User: The target is a DUF1398 domain-containing protein from Chloroflexota, and the binder is a nanobody.

Target: MFTLAQMNELHDRLGNAETLQIYLQALNAIGVDTFSSFITDGHSEFLGKDGQKVVSPPAHEILTVATTSNREKFMEHLDRHLQGKTNYLEMSKGLAESGIAKWTFDTNRMMVTYYDKADNEMLAEEVK

Starting nanobody: QWQLVESGGGLVQAGGSLRLSCTASGFTFSEYNMGWYRQTAGNEREWVAAIDRYGGTGYADSVKGRFTISRDNAKNTVYLQMNSLKPEDTAVYYCAAVDTNRPGSFFPKTYWGQGTPVTVSS

The two are predicted to dock like this:
Amino acid sequence: MFTLAQMNELHDRLGNAETLQIYLQALNAIGVDTFSSFITDGHSEFLGKDGQKVVSPPAHEILTVATTSNREKFMEHLDRHLQGKTNYLEMSKGLAESGIAKWTFDTNRMMVTYYDKADNEMLAEEVK
Amino acid sequence: QWQLVESGGGLVQAGGSLRLSCTASGFTFSEYNMGWYRQTAGNEREWVAAIDRYGGTGYADSVKGRFTISRDNAKNTVYLQMNSLKPEDTAVYYCAAVDTNRPGSFFPKTYWGQGTPVTVSS
């Protein structure tokens, strides 16, 4: 089973934009099935087989997630971020303003999915 | 280069108090969220408390009402005041800093101190 120490080691070494695919593969190898990040405070939930769950602490100040989603603003913020033009906190703020409440990595399918506050799927993409 | 140094650990009787300090260098302390974790032998490191850069705080259920996290940005220091200590609070306590300023990343990065041991005797 996976531990917070294992995840911190993997995160520190592989939790970068350029190593995202390798990071997710490594998480899968230690038994993590999904990894969700919540935009309100930046905490994450790592879920594994048999219901194992590890929760990271908050990563940033409280952000208000807009109750009305705006797909066009969301896509603009995400595109800028994937081009390296924003940092993690700037992306989180832009997505919150656009109505995105969380994103989930699926380590088995190598997919990332973005959700609004009502858990509607706003976008699903392969992790390249 | 980032550095976090914990101090204030030691041996204390149950019911007693300790104040842990963590002094940071190598980054702009006021821009970062800070936290405390603890680890017992053979177990996972567990979250204890967090304080954001604006002073908002959070606590694990096991320490609520007994522990208080605070920060002094002028001294680049985060504190953990631990009151009403119990033997189950015995652990190595670690300071953590969270970097949210990494371009293109989907993740914050956590920097760890070396730890300060706390022993609570019954």
């Amino acid at each position: 089973m996976f531990t917070l120490a294992q995840m911190n080691e993997l995160h520190d070494r592989l939790g970068n934009a350029e190593t995202l695919q390798i990071y997710l593969q490594a998480l899968n190898a230690i038994g993590v099935d999904t990894f969700s990040s919540f935009i309100t405070d930046g905490h994450s939930e790592f879920l594994g087989k048999d219901g194992q769950k590890v929760v990271s602490p908050p990563a940033h100040e409280i952000l208000t997630v807009a109750t009305t989603s705006n797909r066009e603003k969301f896509m603009e913020h995400l595109d800028r971020h994937l081009q390296g033009k924003t940092n993690y906190l700037e992306m989180s703020k832009g997505l919150a303003e656009s109505g995105i409440a969380k994103w989930t990595f699926d380590t088995n399918r190598m997919m990332v999915t973005y959700y609004d506050k009502a858990d509607n799927e706003m976008l699903a993409e392969e992790v390249k | 280069q980032w550095q976090l140094v914990e101090s204030g650990g030691g041996l204390v009787q149950a019911g007693g108090s300790l104040r842990l300090s963590c002094t940071a260098s190598g980054f702009t302390f006021s821009e970062y969220n800070m936290g405390w974790y603890r680890q017992t032998a053979g177990n996972e490191r567990e979250w204890v408390a967090a304080i954001d850069r604006y002073g908002g705080t959070g606590y694990a259920d096991s320490v609520k009402g007994r522990f208080t996290i605070s920060r002094d940005n002028a001294k680049n220091t985060v504190y953990l005041q631990m009151n009403s200590l119990k033997p189950e609070d015995t652990a190595v306590y670690y300071c953590a800093a969270v970097d949210t300023n990494r371009p293109g990343s989907f993740f914050p990065k956590t920097y760890w101190g070396q730890g300060t041991p706390v022993t609570v005797s019954s």

Where do they meet?

Advisor: The nanobody's CDR3 loop sets Phe106 and Phe107 into a hydrophobic pocket that includes target Leu20, Tyr23, Leu82, Trp103 and Phe105. CDR2 lies beside target Glu61. Numbering is sequential along each chain, not by an antibody scheme. All structures and binding changes here are computed predictions, not laboratory measurements.

User: What does T100P/G104S do?

Advisor: Binder Thr100 touches target Tyr88 and pairs backbones with Leu89, while binder Gly104 pairs with target Thr86. The variant is expected to hurt binding. No reliable pose emerges, though proline's missing backbone NH or crowding at position 104 could be responsible.

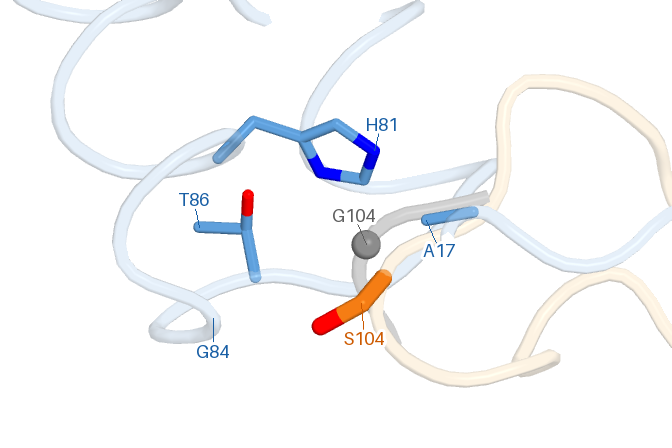
G104S near target His81, Gly84 and Thr86, with the old side chain gray, the new one orange and target residues blue. Throughout, dashed lines are the polar contacts of just the one model drawn; the text goes by what most predictions agree on, which may be fewer bonds.

User: And S105K/P108E?

Advisor: The backbones of binder Ser105 and Pro108 hydrogen-bond to target His81 and His11 respectively, and the proline rests against target Ala59 and Tyr88. Predicted binding is reduced. The nanobody's placement is uncertain; perhaps two flexible, charged side chains fit poorly beside a hydrophobic pocket.

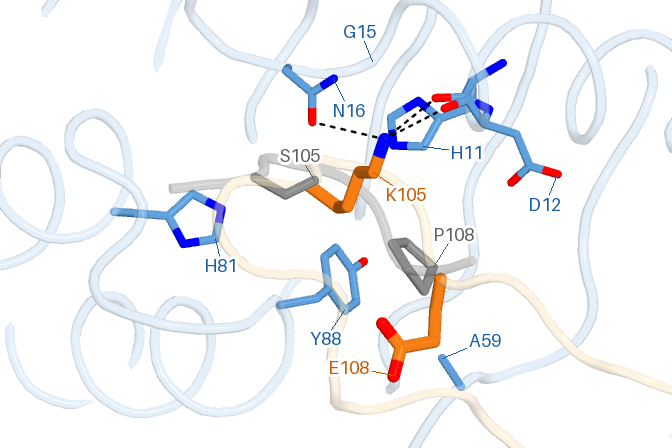
S105K/P108E with target His11, Ala59, His81 and Tyr88.

User: What about N33W/G104T?

Advisor: Binder Asn33, in CDR1, hydrogen-bonds to the backbone of target Ala59, and binder Gly104 to that of Thr86. This variant scores below the start. The tryptophan lies along target Pro58, Ala59 and His60, and the threonine keeps the Thr86 bond while adding His81 and Gly84. However, binder Asp52 now sits near target Glu61, and their repulsion may offset those gains.

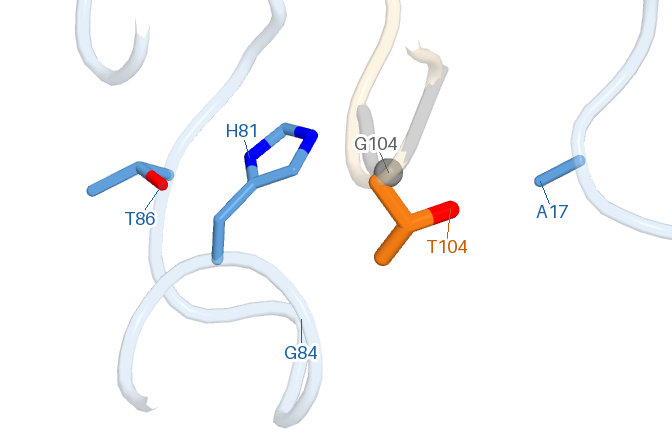
G104T beside target His81, Gly84 and Thr86.

User: How does N33G/P103K fare?

Advisor: Binder Asn33 has its bond to target Ala59, while Pro103 in CDR3 only grazes target Ala17, Gly84, Thr86 and Asn87. Predicted binding is improved, making this the best design so far. The pose shifts, and the glycine has no lasting contact. The lysine settles against target Gly84, Thr86 and Asn87 and forms a salt bridge with Glu90. Its reach may help, but so may the room left at position 33.

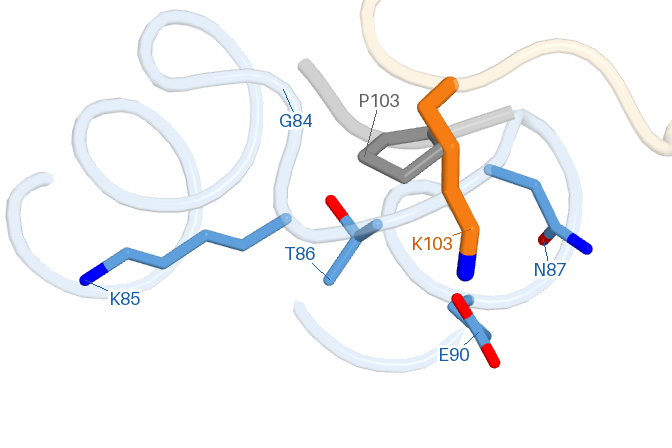
P103K with target Gly84, Thr86, Asn87 and Glu90.

User: Building on that, what does G58F/F106Y do?

Advisor: Binder Gly58, in CDR2, has no stable partner, and Phe106 sits among target Leu20, His81, Leu82, Met91, Trp103 and Phe105. The pair is expected to help and is carried forward. Binder Phe58 covers target Pro58 and Ile62, while Tyr106 stays in the pocket and hydrogen-bonds to target Tyr114. Burying more nonpolar surface and giving the new hydroxyl a partner could both contribute.

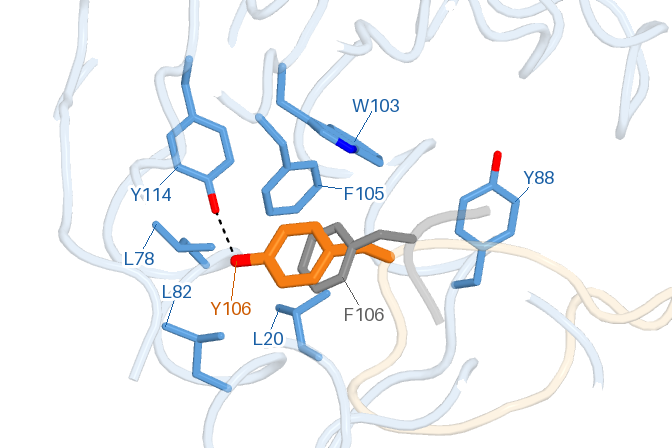
F106Y among target Leu20, Leu82, Trp103, Phe105 and Tyr114.

User: What happens with R102Y/S105Y?

Advisor: Binder Arg102 hydrogen-bonds to the backbones of target Gly15 and Tyr88, and the backbone of binder Ser105 to target His81. The variant scores far below the best design so far. There is no dependable pose to interpret, but two bulky rings might keep CDR3 from seating.

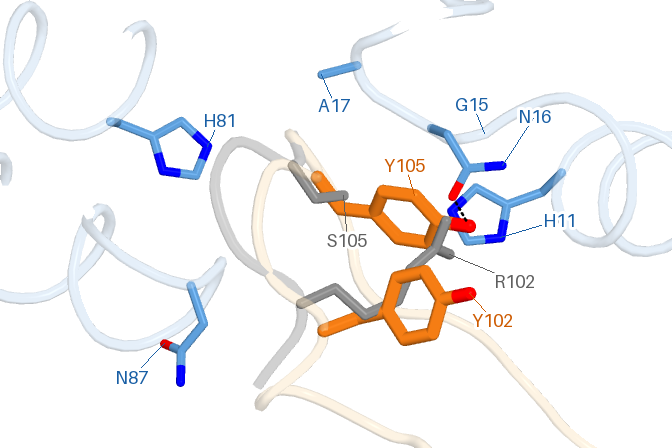
R102Y/S105Y near target Gly15, Asn16 and His81.

User: And R53T/Y106F?

Advisor: Binder Arg53, in CDR2, forms a salt bridge with target Glu61, though it also lies near the positive Lys93. Binder Tyr106 bonds to target Tyr114 in the pocket. Predicted binding is sharply reduced. The threonine makes no consistent contact, and the phenylalanine fills the pocket without that hydrogen bond. Losing either polar interaction could explain the drop.

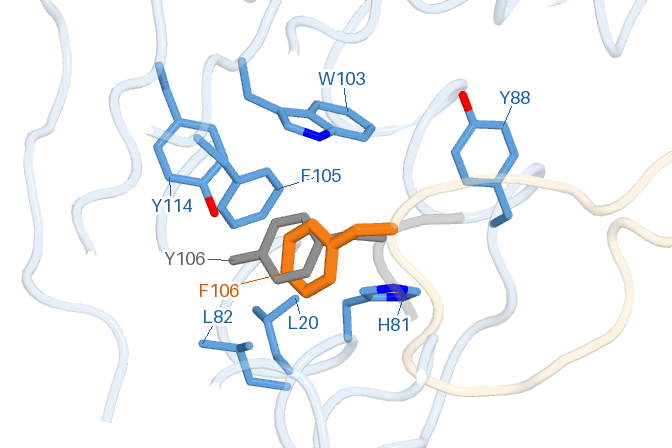
Y106F among target Leu20, Trp103, Phe105 and Tyr114.

User: How about Y106L/F107N?

Advisor: Binder Tyr106 occupies the pocket, with Phe107 alongside against target His11, Gly15, Leu20, Tyr23 and Phe35. These mutations are expected to hurt badly. In a shifted pose, the leucine moves toward target Gly15 and Asn16, the asparagine bonds to target His11, and binder Arg53 loses its salt bridge. The smaller side chains probably leave the pocket underfilled.

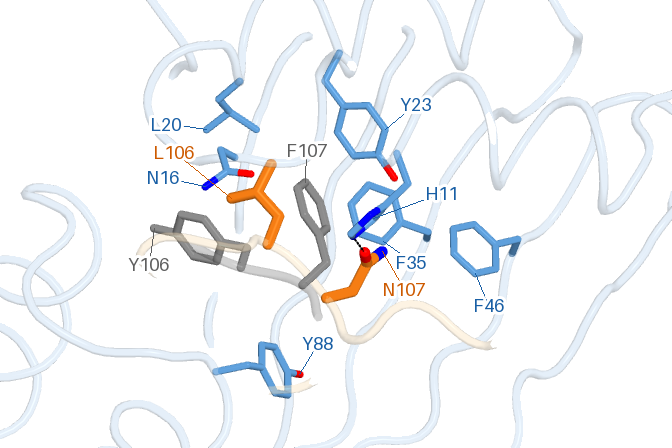
Y106L/F107N with target His11, Leu20, Tyr23 and Phe35.

User: What does F58R/G104P do?

Advisor: Binder Phe58 covers target Pro58 and Ile62, and binder Gly104 pairs with target Thr86. The result scores far below the best design so far. The arginine gains a salt bridge to target Asp41 and a bond to the His60 backbone, but leaves Ile62. The proline touches target His81 and loses the Thr86 bond. Lost packing or a constrained loop may outweigh the new charge pair.

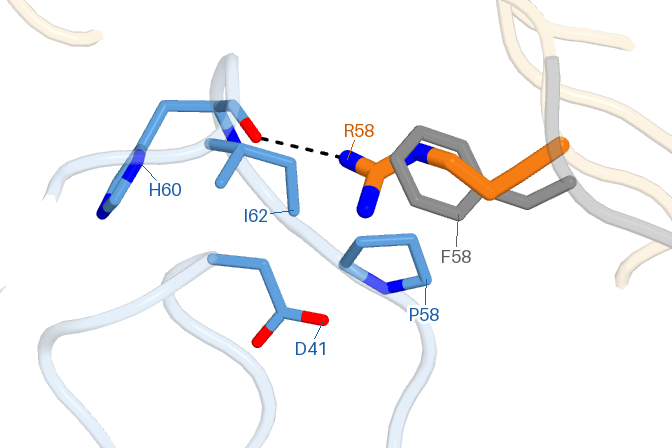
F58R near target Asp41, Pro58, His60 and Ile62.

User: And D52A/Y54V?

Advisor: Binder Asp52 and Tyr54, both in CDR2, lie against target Glu61. Predicted binding is improved, and this becomes the best design so far. Both smaller residues still touch Glu61, and binder framework Glu44 now meets target Leu4 and Ala5 instead of Thr3. Removing a negative charge beside a glutamate plausibly relieves repulsion, although the valine's share cannot be separated.

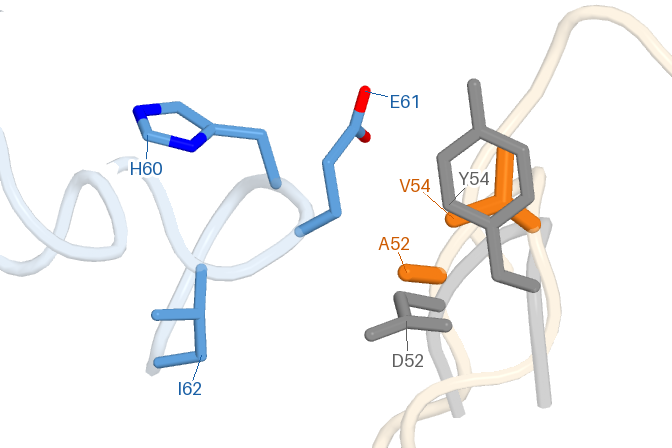
D52A/Y54V beside target His60, Glu61 and Ile62.

User: From there, what about K103Q/G104L?

Advisor: Binder Lys103 lies along target Gly84, Thr86 and Asn87, and binder Gly104 holds its backbone bond to Thr86. Predicted binding is greatly reduced, and the complex cannot be modelled with confidence. Leucine may crowd a turn suited to glycine, and losing the lysine could also matter.

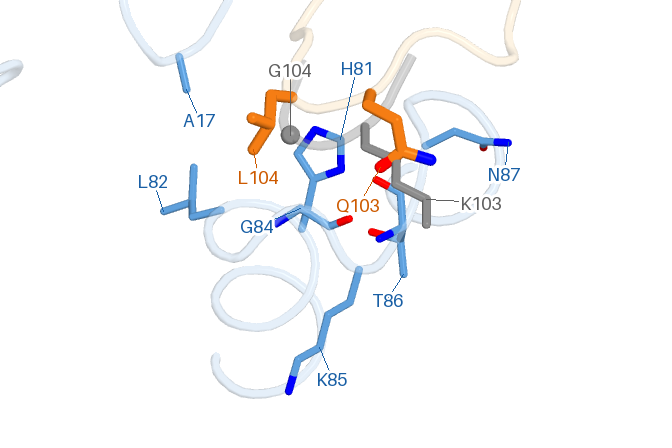
K103Q/G104L near target His81, Gly84, Thr86 and Asn87.

User: How does F58R/R102N compare?

Advisor: Binder Phe58 now contacts target Asp41, Pro58 and Ile62, while binder Arg102 bonds to target Gly15, Asn16 and Tyr88. The variant is expected to hurt considerably. The new arginine again pairs with target Asp41 but gives up Ile62, and the asparagine keeps only the backbone bond to Tyr88. It is probably too short to span the site, though either mutation could be costly.

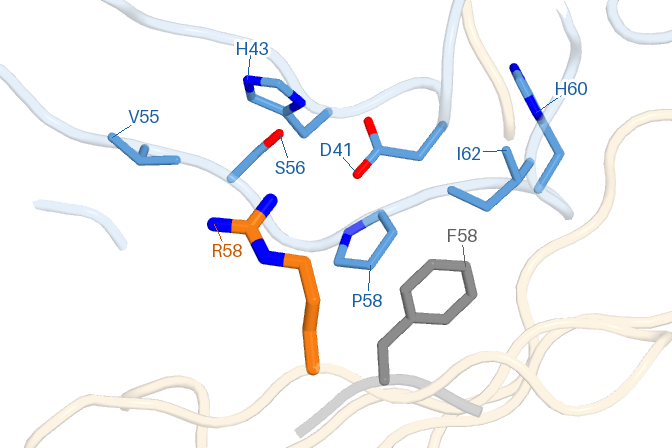
F58R with target Asp41, His43, Pro58 and Ile62.

User: What happens with F107W/T110Y?

Advisor: Binder Phe107 nestles against target Gly15, Leu20, Tyr23, Phe35 and Phe105, while Thr110, also in CDR3, just brushes target Asp12. This scores below the best design so far. The tryptophan trades target Phe105 for His11, and the tyrosine makes only glancing contacts. Binder Pro108 and Lys109 lose hydrogen bonds, suggesting that added bulk displaces the loop.

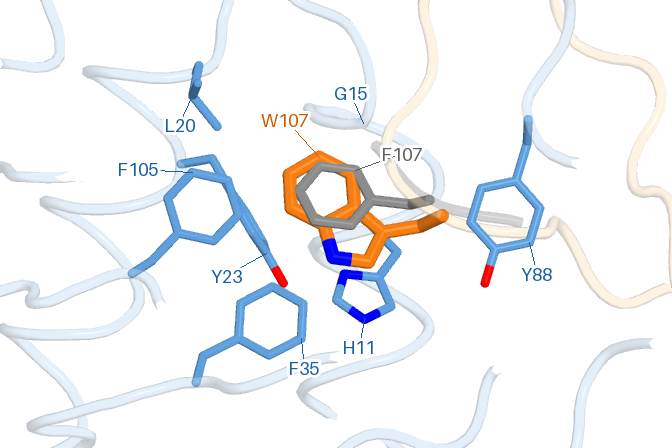
F107W among target His11, Leu20, Tyr23, Phe35 and Phe105.

User: And R53Y/N101R?

Advisor: Binder Arg53 pairs with target Glu61 and touches Leu89, close to Lys93. Asn101 in CDR3 hardly reaches target Asn87. Predicted binding is reduced. The tyrosine keeps Leu89 and hydrogen-bonds to Lys93, and the new arginine leans on Asn87. These gains apparently fail to replace the salt bridge and the contacts lost by binder Glu44 and Phe58.

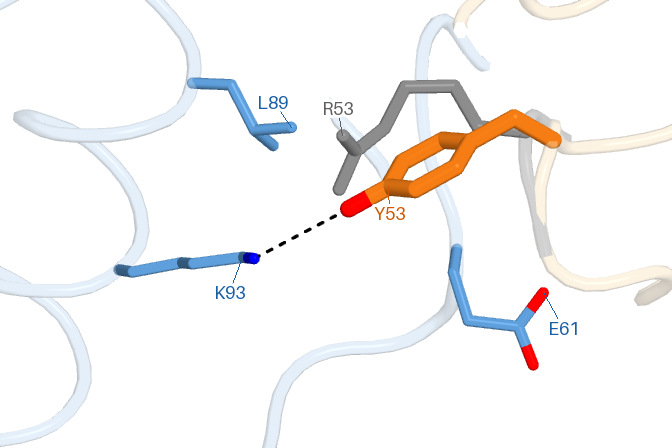
R53Y beside target Glu61, Leu89 and Lys93.

User: What does G104H/Y106R do?

Advisor: Binder Gly104 pairs with target Thr86, and binder Tyr106 fills the pocket and bonds to target Tyr114. The variant scores far below the best design so far. The histidine touches target Ala17 and Gly84 without the Thr86 bond, and the arginine retains only target Phe105. A charge likely suits this pocket poorly, and the altered turn may add to the cost.

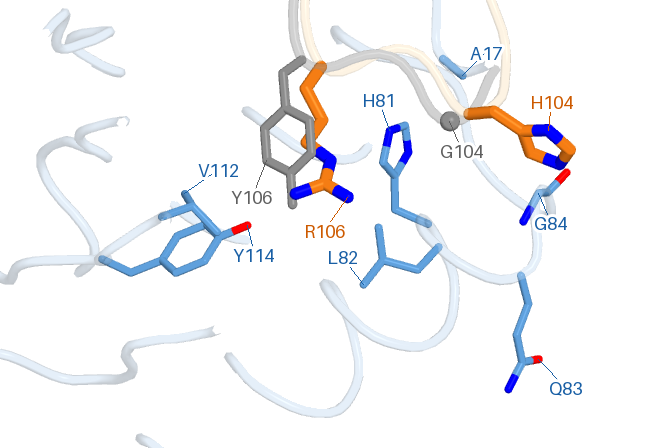
G104H/Y106R near target Ala17, Leu82, Gly84 and Tyr114.

User: Which design is best overall?

Advisor: The one carrying N33G/D52A/Y54V/G58F/P103K/F106Y, which scores far above the start and has a confidently predicted interface.

Its sequence: QWQLVESGGGLVQAGGSLRLSCTASGFTFSEYGMGWYRQTAGNEREWVAAIARVGGTFYADSVKGRFTISRDNAKNTVYLQMNSLKPEDTAVYYCAAVDTNRKGSYFPKTYWGQGTPVTVSS

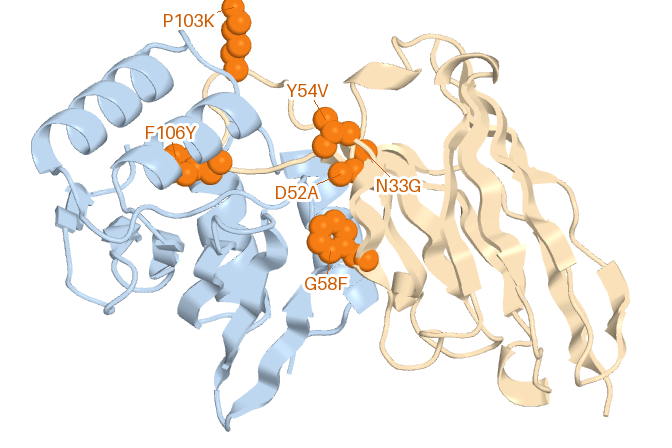
The whole final complex, with the target pale blue, the binder pale orange and side chains that differ from the start as orange spheres.

User: What does this target want from a binder?

Advisor: The mutations come in pairs, so single-position preferences are inferences. The predictions favor aromatic anchors in the pocket, with tyrosine at binder position 106 to reach target Tyr114 and phenylalanine at 107. Around them, they favor binder Arg102 and Lys103 for reach, and Thr100, Gly104, Ser105 and Pro108 for backbone hydrogen bonds. In CDR2, they favor Phe58 for nonpolar packing and Arg53, flanked by small neutral residues, facing target Glu61.

They argue against smaller nonaromatic or charged residues in the pocket, extra bulk at binder positions 105 and 107, arginine at 58 and an acid at 52. They also discourage replacing binder Gly104, since every variant that does so has reduced predicted binding.